The target is bacterial cysteine dioxygenase.

Target sequence: MLSKWLFAVSARLPCRRIDRAPGKRYLERYFVGQLFGCRAYLHRFVDADRDEETHDHPFSAVAVCLAGGYDEERLTHVDLPGAPKMVLRKIRPGSINRIRGGGLGRGDFHRIVAAKPETWTFFLHGPRVSSWGFLRSLSSVVVYVHYREVVRAVPPPFDGATLPDWELRAPLGRDADRAPFGGCQ

Starting minibinder sequence: RRLDELLEAIDRAESVEELIREARRFGATILEVDFFIHDGDRYAIVTVSFRDDDGIDVPVVVIKRIRR

Structure prediction before any mutation:
């Protein structure tokens, strides 16, 4: 029921579709507002597939799960050889998920590994204070690769942190190419 | 992609010297090389600046376990 209300409310908000790959839906981002360098969005997860790579953020953020739910892996440490050590967190409606930014060595790394379709979050992030990137694990190394070297969602840019003022040109939710409510068809 | 080829070459390297040689072969610049010991194993942490296909220098940080 709350997800139906969020879908109706978001019809009036600037909307950006974010794909995992050309034509493969992942996320819809709705601009709620900004003040003092902080920006607020509603995020709608429209695909249950996981993030492929663990990443950090150029800012600190708080995500409040409003409807649905998702599972998140958080980096605890790097052991070699092998994959980085992760802890699984289950995020459910009412959960508050804090994300520290600030770059390599300071920020949290995470990966979304499952999300129920029609998961809605309120996402509030602070000012950008660093770049960001992805961790890759190979057979004998772990590397941190700047986001520019990773395949981006189509249409670009693949996140709102890299395209200032996108909300000024984006269609409203009712006019946007967004997934139908209740149908992850 | 040239970055993926670089990373595979770095993964195959058996020494820091080989790693540096491979990075330079791909046109990357070595910014920093450090070593540390963790839980009895030696590790190298290498920061390289890789010039992508657009001519932009992109930092890549590599953590590699070194054979004893």
């Amino acid at each position: 029921m709350l997800s139906k209300w969020l879908f109706a409310v978001s019809a009036r908000l600037p909307c950006r579709r974010i794909d995992r790959a050309p034509g493969k839906r992942y996320l819809e981002r709705y601009f709620v507002g900004q003040l003092f360098g902080c920006r607020a969005y509603l995020h709608r997860f429209v695909d249950a597939d996981r993030d492929e790579e663990t990443h950090d953020h150029p800012f600190s953020a708080v995500a409040v799960c409003l409807a649905g739910g998702y599972d998140e892996e958080r980096l605890t440490h790097v052991d070699l050889p092998g994959a980085p050590k992760m802890v699984l967190r289950k995020i459910r409606p009412g959960s508050i998920n804090r994300i520290r930014g600030g770059g390599l060595g300071r920020g949290d790394f995470h990966r979304i590994v499952a999300a129920k379709p029609e998961t809605w979050t309120f996402f509030l992030h602070g000012p950008r204070v660093s770049s960001w990137g992805f961790l890759r694990s190979l057979s004998s190394v772990v590397v941190y690769v700047h986001y520019r070297e990773v395949v981006r969602a189509v249409p670009p840019p693949f996140d709102g942190a890299t395209l200032p003022d996108w909300e000024l040109r984006a269609p409203l939710g009712r006019d946007a190419d967004r997934a139908p409510f209740g149908g992850c068809q | 992609r040239r970055l993926d080829e670089l990373l595979e070459a770095i993964d195959r390297a058996e020494s820091v010297e080989e790693l540096i040689r491979e990075a330079r072969r791909f046109g990357a610049t070595i910014l920093e090389v450090d070593f540390f010991i963790h839980d009895g194993d030696r590790y190298a942490i290498v920061t390289v600046s890789f010039r992508d296909d657009d001519g932009i220098d992109v930092p890549v940080v590599v953590i590699k376990r070194i054979r004893r």

All structures and changes in binding described here came from a prediction model, and none was measured.

Round 1 combined three binder mutations, R1->A, I56->N and K64->Y, which together were predicted to be harmless but brought no gain. R1, in a loop at the start of the chain, had formed a salt bridge with the target's E149, and I56, in the third strand, had rested against the target's R148. Neither replacement kept a steady contact. Farther along that strand, tyrosine preserved the packing of K64 against the target's V141 but lost its hydrogen bond to S140. The binder's I10 also took over from D11 in packing against V141. The lost contacts may have been dispensable, or losses and gains may have cancelled. The starting design remained the parent, the best design so far and the basis for the next mutation.

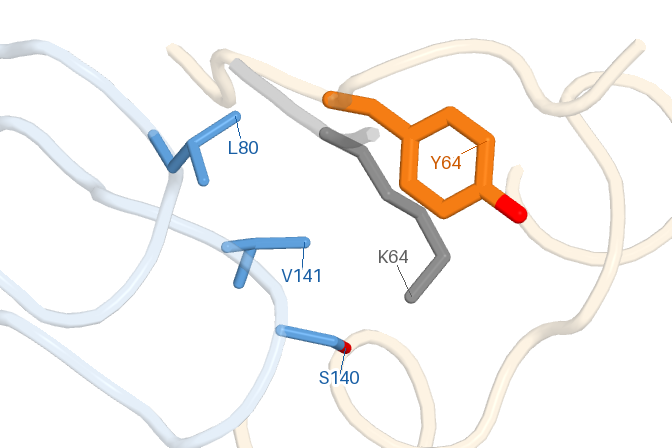
K64->Y near the target's L80, S140 and V141, with the old side chain in gray, the new one in orange and target residues in blue. Dashes in these pictures mark polar contacts in a single prediction; the text follows the consensus of the predictions, so the two can differ.

Round 2 tested K64->R alone, and the variant came out far ahead in the prediction. Arginine kept the positive charge and, like lysine, offered a long hydrocarbon stem to the target's V141. The hydrogen bond to the target's S140 disappeared, while the binder's I10 gained contact with V141. Extra cover for an exposed valine could have helped, but the tyrosine variant had shown the same shifts without a net gain, so these contacts did not explain the size of the effect. The R64 design became the parent.

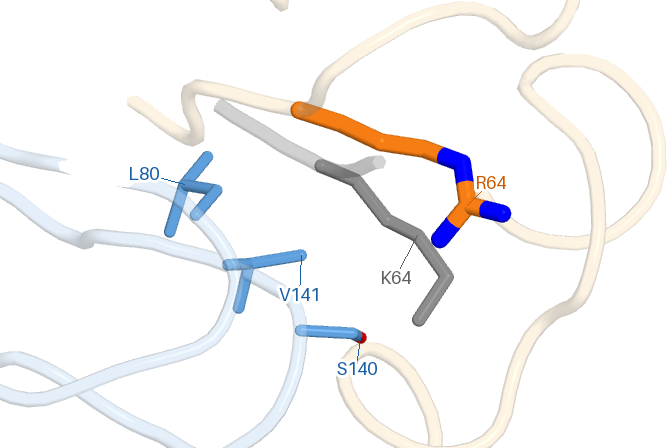
K64->R beside the target's L80, S140 and V141.

In round 3, D11->F was predicted to be very harmful. In the parent, this aspartate in the binder's first helix lay against the target's L138 and S139. It formed hydrogen bonds to the side chains of S139 and S140 and to the backbone from S139 through V141, while its own backbone bonded to S140. A carboxylate is well suited to gathering hydroxyl and backbone NH groups in such a loop, and a phenyl ring cannot take its place. The model could no longer position the binder reliably, and D11 was retained.

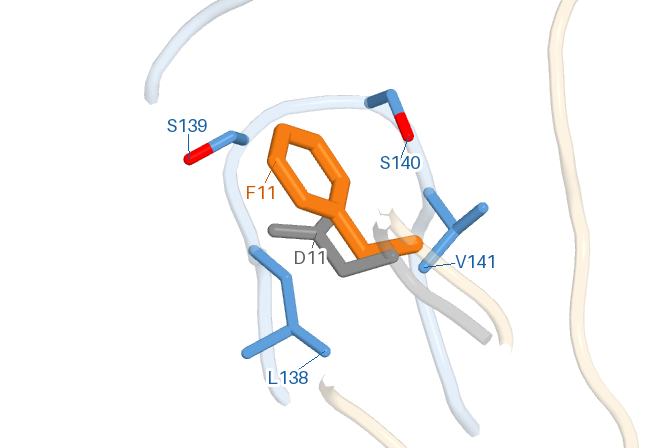
D11->F, overlaid on the parent's pose, with the target's L138, S139, S140 and V141.

Round 4 introduced R65->I in the third strand and came out behind in the prediction. Arginine had donated a hydrogen bond to the backbone of the target's L80. Isoleucine packed against L80 instead, a reasonable pairing of nonpolar side chains, but one that apparently did not repay the lost bond. The parent kept R65.

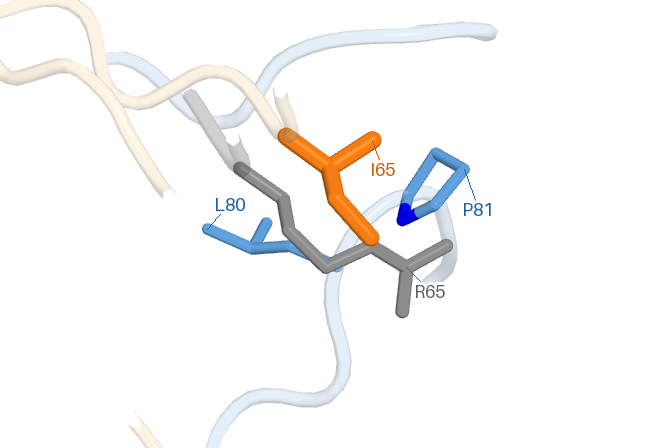
R65->I next to the target's L80 and P81.

Round 5 tried D11->Q, which fell far behind the parent in the prediction and left the binder's placement uncertain. Glutamine can form hydrogen bonds, but it is neutral and one carbon longer than aspartate. Polarity alone therefore seemed insufficient for the target's S139 to V141 loop, and the mutation was dropped.

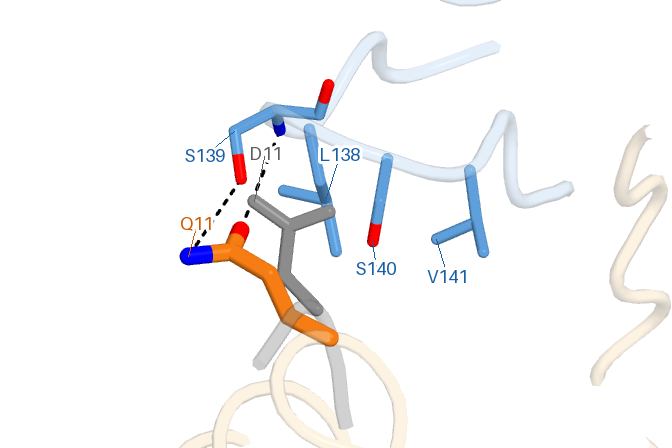
D11->Q with the target's L138, S139, S140 and V141.

The mutation in round 6 was L7->E, and it was predicted to be strongly harmful. L7, one helical turn from D11, had packed against V143 on a strand of the target. With glutamate there, no dependable arrangement of the complex emerged. A charged group pressed against valine gives up water without finding a polar partner, which probably accounted for the loss. Leucine stayed.

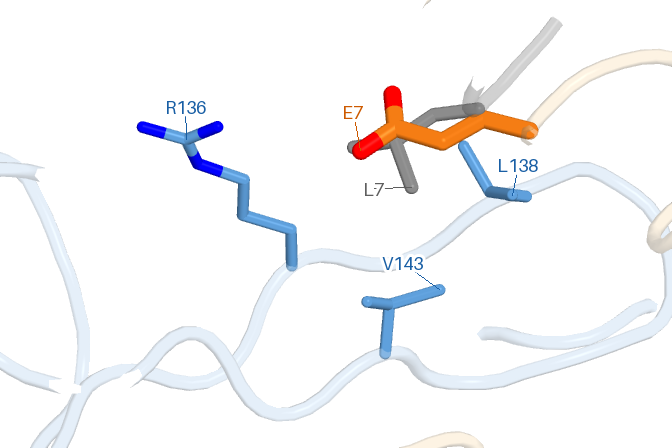
L7->E near the target's R136, L138 and V143.

In round 7, P59->H came out far behind in the prediction. This third-strand proline had rested on the target's H146. Histidine kept that contact, reached the target's R148 and, having the backbone NH that proline lacks, formed a backbone hydrogen bond with H146. The binder's V58 and V60 also gained contacts with the target's Y147 and V145, respectively. At the other end of the binder's sequence, however, R1 and L3 lost their hold on the target's E149, and I10 left V141. Closer pairing of the strand may have drawn the first helix away, so that a local gain cost more elsewhere. The parent was unchanged.

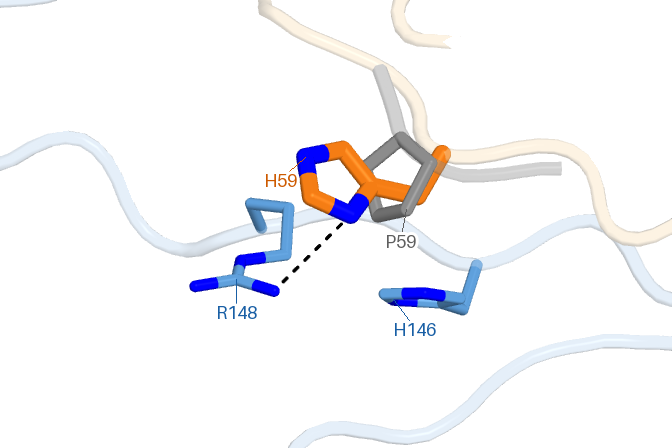
P59->H alongside the target's H146 and R148.

Round 8 brought together L7->Q, D54->Q and V61->Y, a set predicted to be very harmful. In the parent, L7 covered the target's V143, and the loop residue D54 formed a salt bridge with the target's R152. V61, in the third strand, packed against the target's L104 and Y144 and paired with the Y144 backbone. The mutations made a nonpolar contact polar, removed a charge and put a large ring where a compact side chain had fitted. Any of these could explain why the binder had no well-defined position, and none was carried forward.

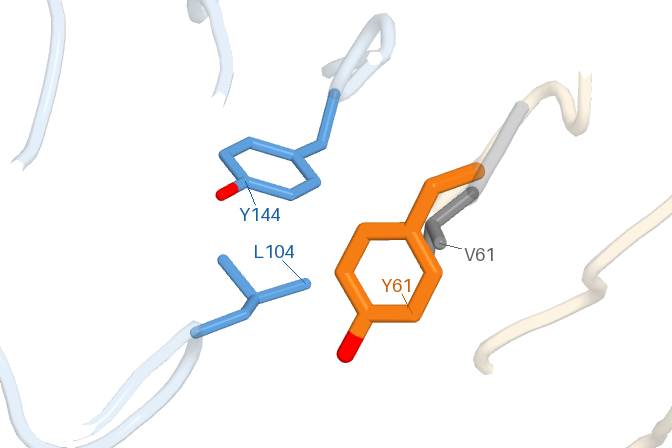
V61->Y, overlaid on the parent's pose, with the target's L104 and Y144.

Round 9 tested D11->E, which also trailed far behind in the prediction, with no trustworthy placement of the binder. Glutamate preserved the negative charge and added only a methylene group. The result suggested that the target's serine loop needed the carboxylate at just the distance from the helix that aspartate provides. D11 was kept.

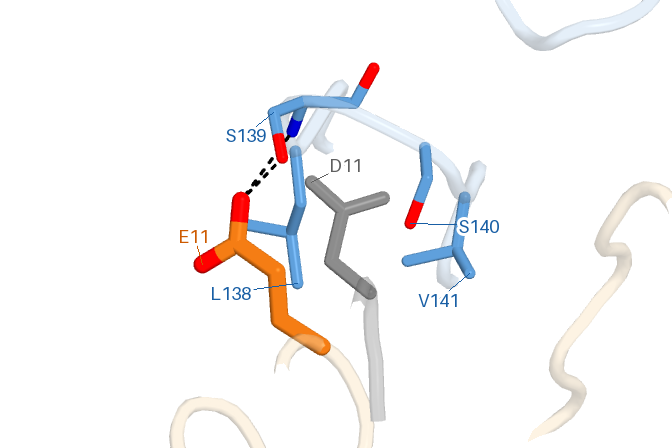
D11->E beside the target's L138, S139, S140 and V141.

For round 10 the mutation was D11->H, and the prediction marked it as severely harmful. The model again failed to settle on a bound arrangement. An imidazole ring can donate and accept hydrogen bonds, but it is bulkier than a carboxylate and probably could not engage the target's serines and backbone together. The variant was set aside.

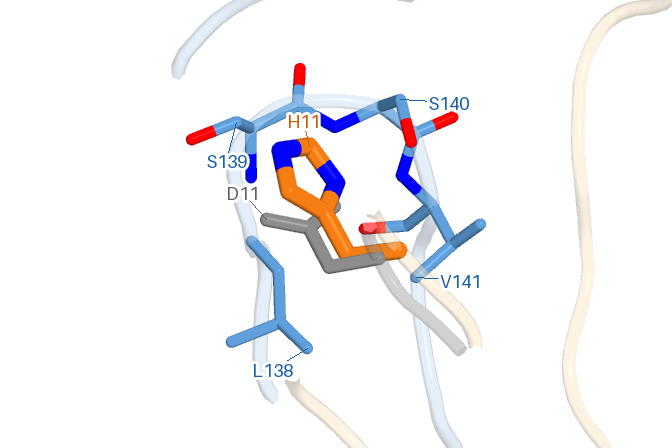
D11->H, overlaid on the parent's pose, with the target's L138, S139, S140 and V141.

Round 11 combined L3->H, D11->Y and R65->L and came out far behind in the prediction, with the binder's position unresolved. L3, in the first helix, had packed against the target's E149, D11 had held the serine loop, and R65 had bonded to the target's L80 backbone. Given the earlier substitutions, losing D11 could have been enough, and leucine could not supply the hydrogen bond of R65. The individual effects could not be separated, and the parent stood.

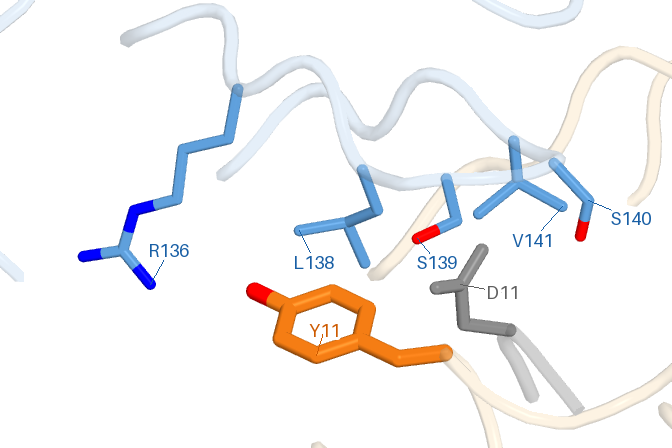
D11->Y, overlaid on the parent's pose, with the target's R136, L138, S139, S140 and V141.

In round 12, D39->R, D52->N and V58->L were together predicted to be helpful. D52, in the binder's second strand, had formed a salt bridge with the target's R152 but also sat close to the like charge of E149. Neutral asparagine gave up the bridge and instead packed against E149 and hydrogen-bonded to it. In the third strand, V58 had touched only E149, whereas the longer leucine also reached the target's H146 and R148. The loop residue D39 had made no lasting contact, and arginine there lay against the target's H77. Relief of repulsion and broader packing were both plausible contributors, although no single mutation could be credited. All three entered the new parent.

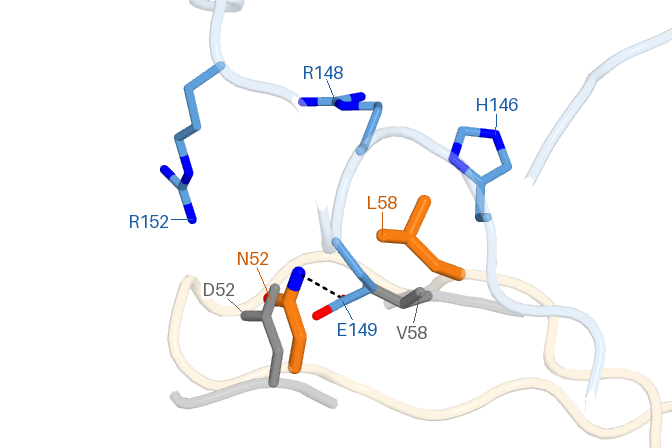
V58->L and D52->N among the target's H146, R148, E149 and R152.

Round 13 tested I63->L, which came out ahead in the prediction. Isoleucine, in the third strand, had contributed through backbone pairing with the target's V142. Leucine kept that pairing and added packing against the target's V78 and L80. The two side chains are isomers, so the benefit probably came from shape, with leucine branching farther from the backbone and better placed to meet this nonpolar patch. The binder's R39 lost its contact with the target's H77, suggesting that it was not essential. This variant became the parent.

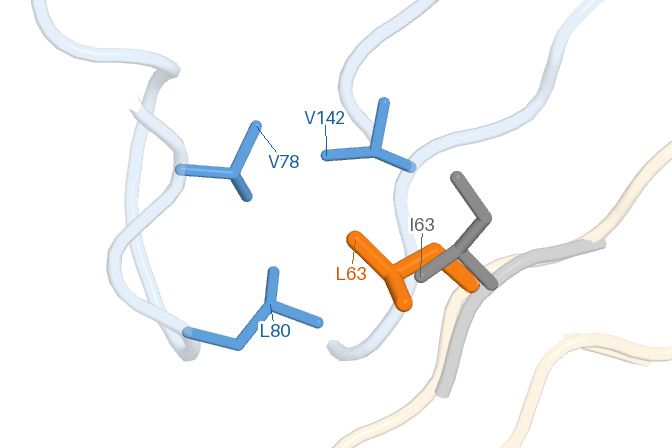
I63->L with the target's V78, L80 and V142.

In round 14, L7->R was predicted to be very harmful, and the binder could not be placed with confidence. Although arginine has a hydrocarbon stem, it evidently did not replace leucine against the target's V143. As glutamate had also fared badly, the likely problem was charge of either sign at a nonpolar contact. L7 was retained.

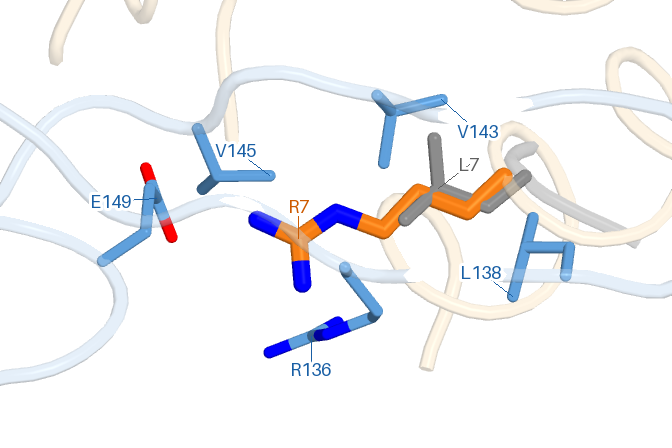
L7->R, overlaid on the parent's pose, with the target's R136, L138, V143, V145 and E149.

Round 15 tried L7->K, which likewise finished far behind in the prediction without a reliable bound position. Lysine is slimmer than arginine, but it still replaced leucine's branched, nonpolar tip with a charge near the target's V143. The mutation was not kept.

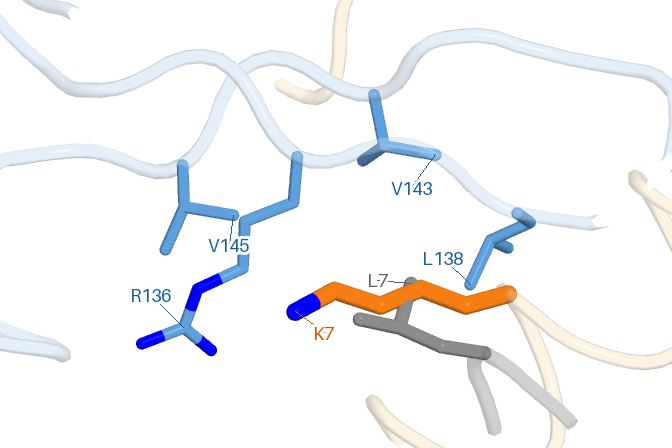
L7->K near the target's R136, L138, V143 and V145.

The best design was the one from round 13, carrying D39->R, D52->N, V58->L, I63->L and K64->R. It came out far ahead of the starting design in the prediction, and its interface was modelled with confidence.

Final sequence: RRLDELLEAIDRAESVEELIREARRFGATILEVDFFIHRGDRYAIVTVSFRNDDGIDLPVVVLRRIRR

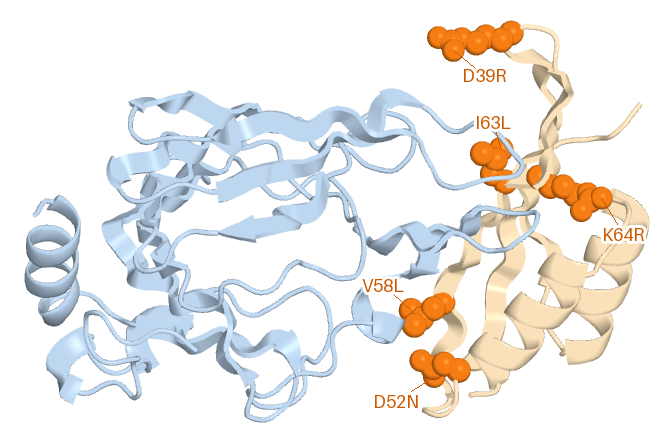
The whole final complex, with the target in pale blue, the binder in pale orange and side chains that differ from the start as orange spheres.

Against this target, the predictions favored a binder whose first helix and third strand both engaged the stretch from L138 to E149. On the helix, they favored aspartate at position 11 for the target's serine loop and nonpolar leucine at 7 for its V143. On the strand, binder residues 61 and 63 paired with the target's Y144 and V142 backbone. The preferred side chains were leucine at 63 for the target's V78 and L80, arginine at 64 over its V141, and arginine at 65 to donate a hydrogen bond to its L80 backbone. Near the target's E149, neutral asparagine at 52 and leucine at 58 were favored, though only as part of a combination. The changes to avoid were any of the tested replacements for D11, a charge at position 7, a purely nonpolar side chain at 65, and histidine in place of P59, where added strand contacts came with the loss of helix contacts.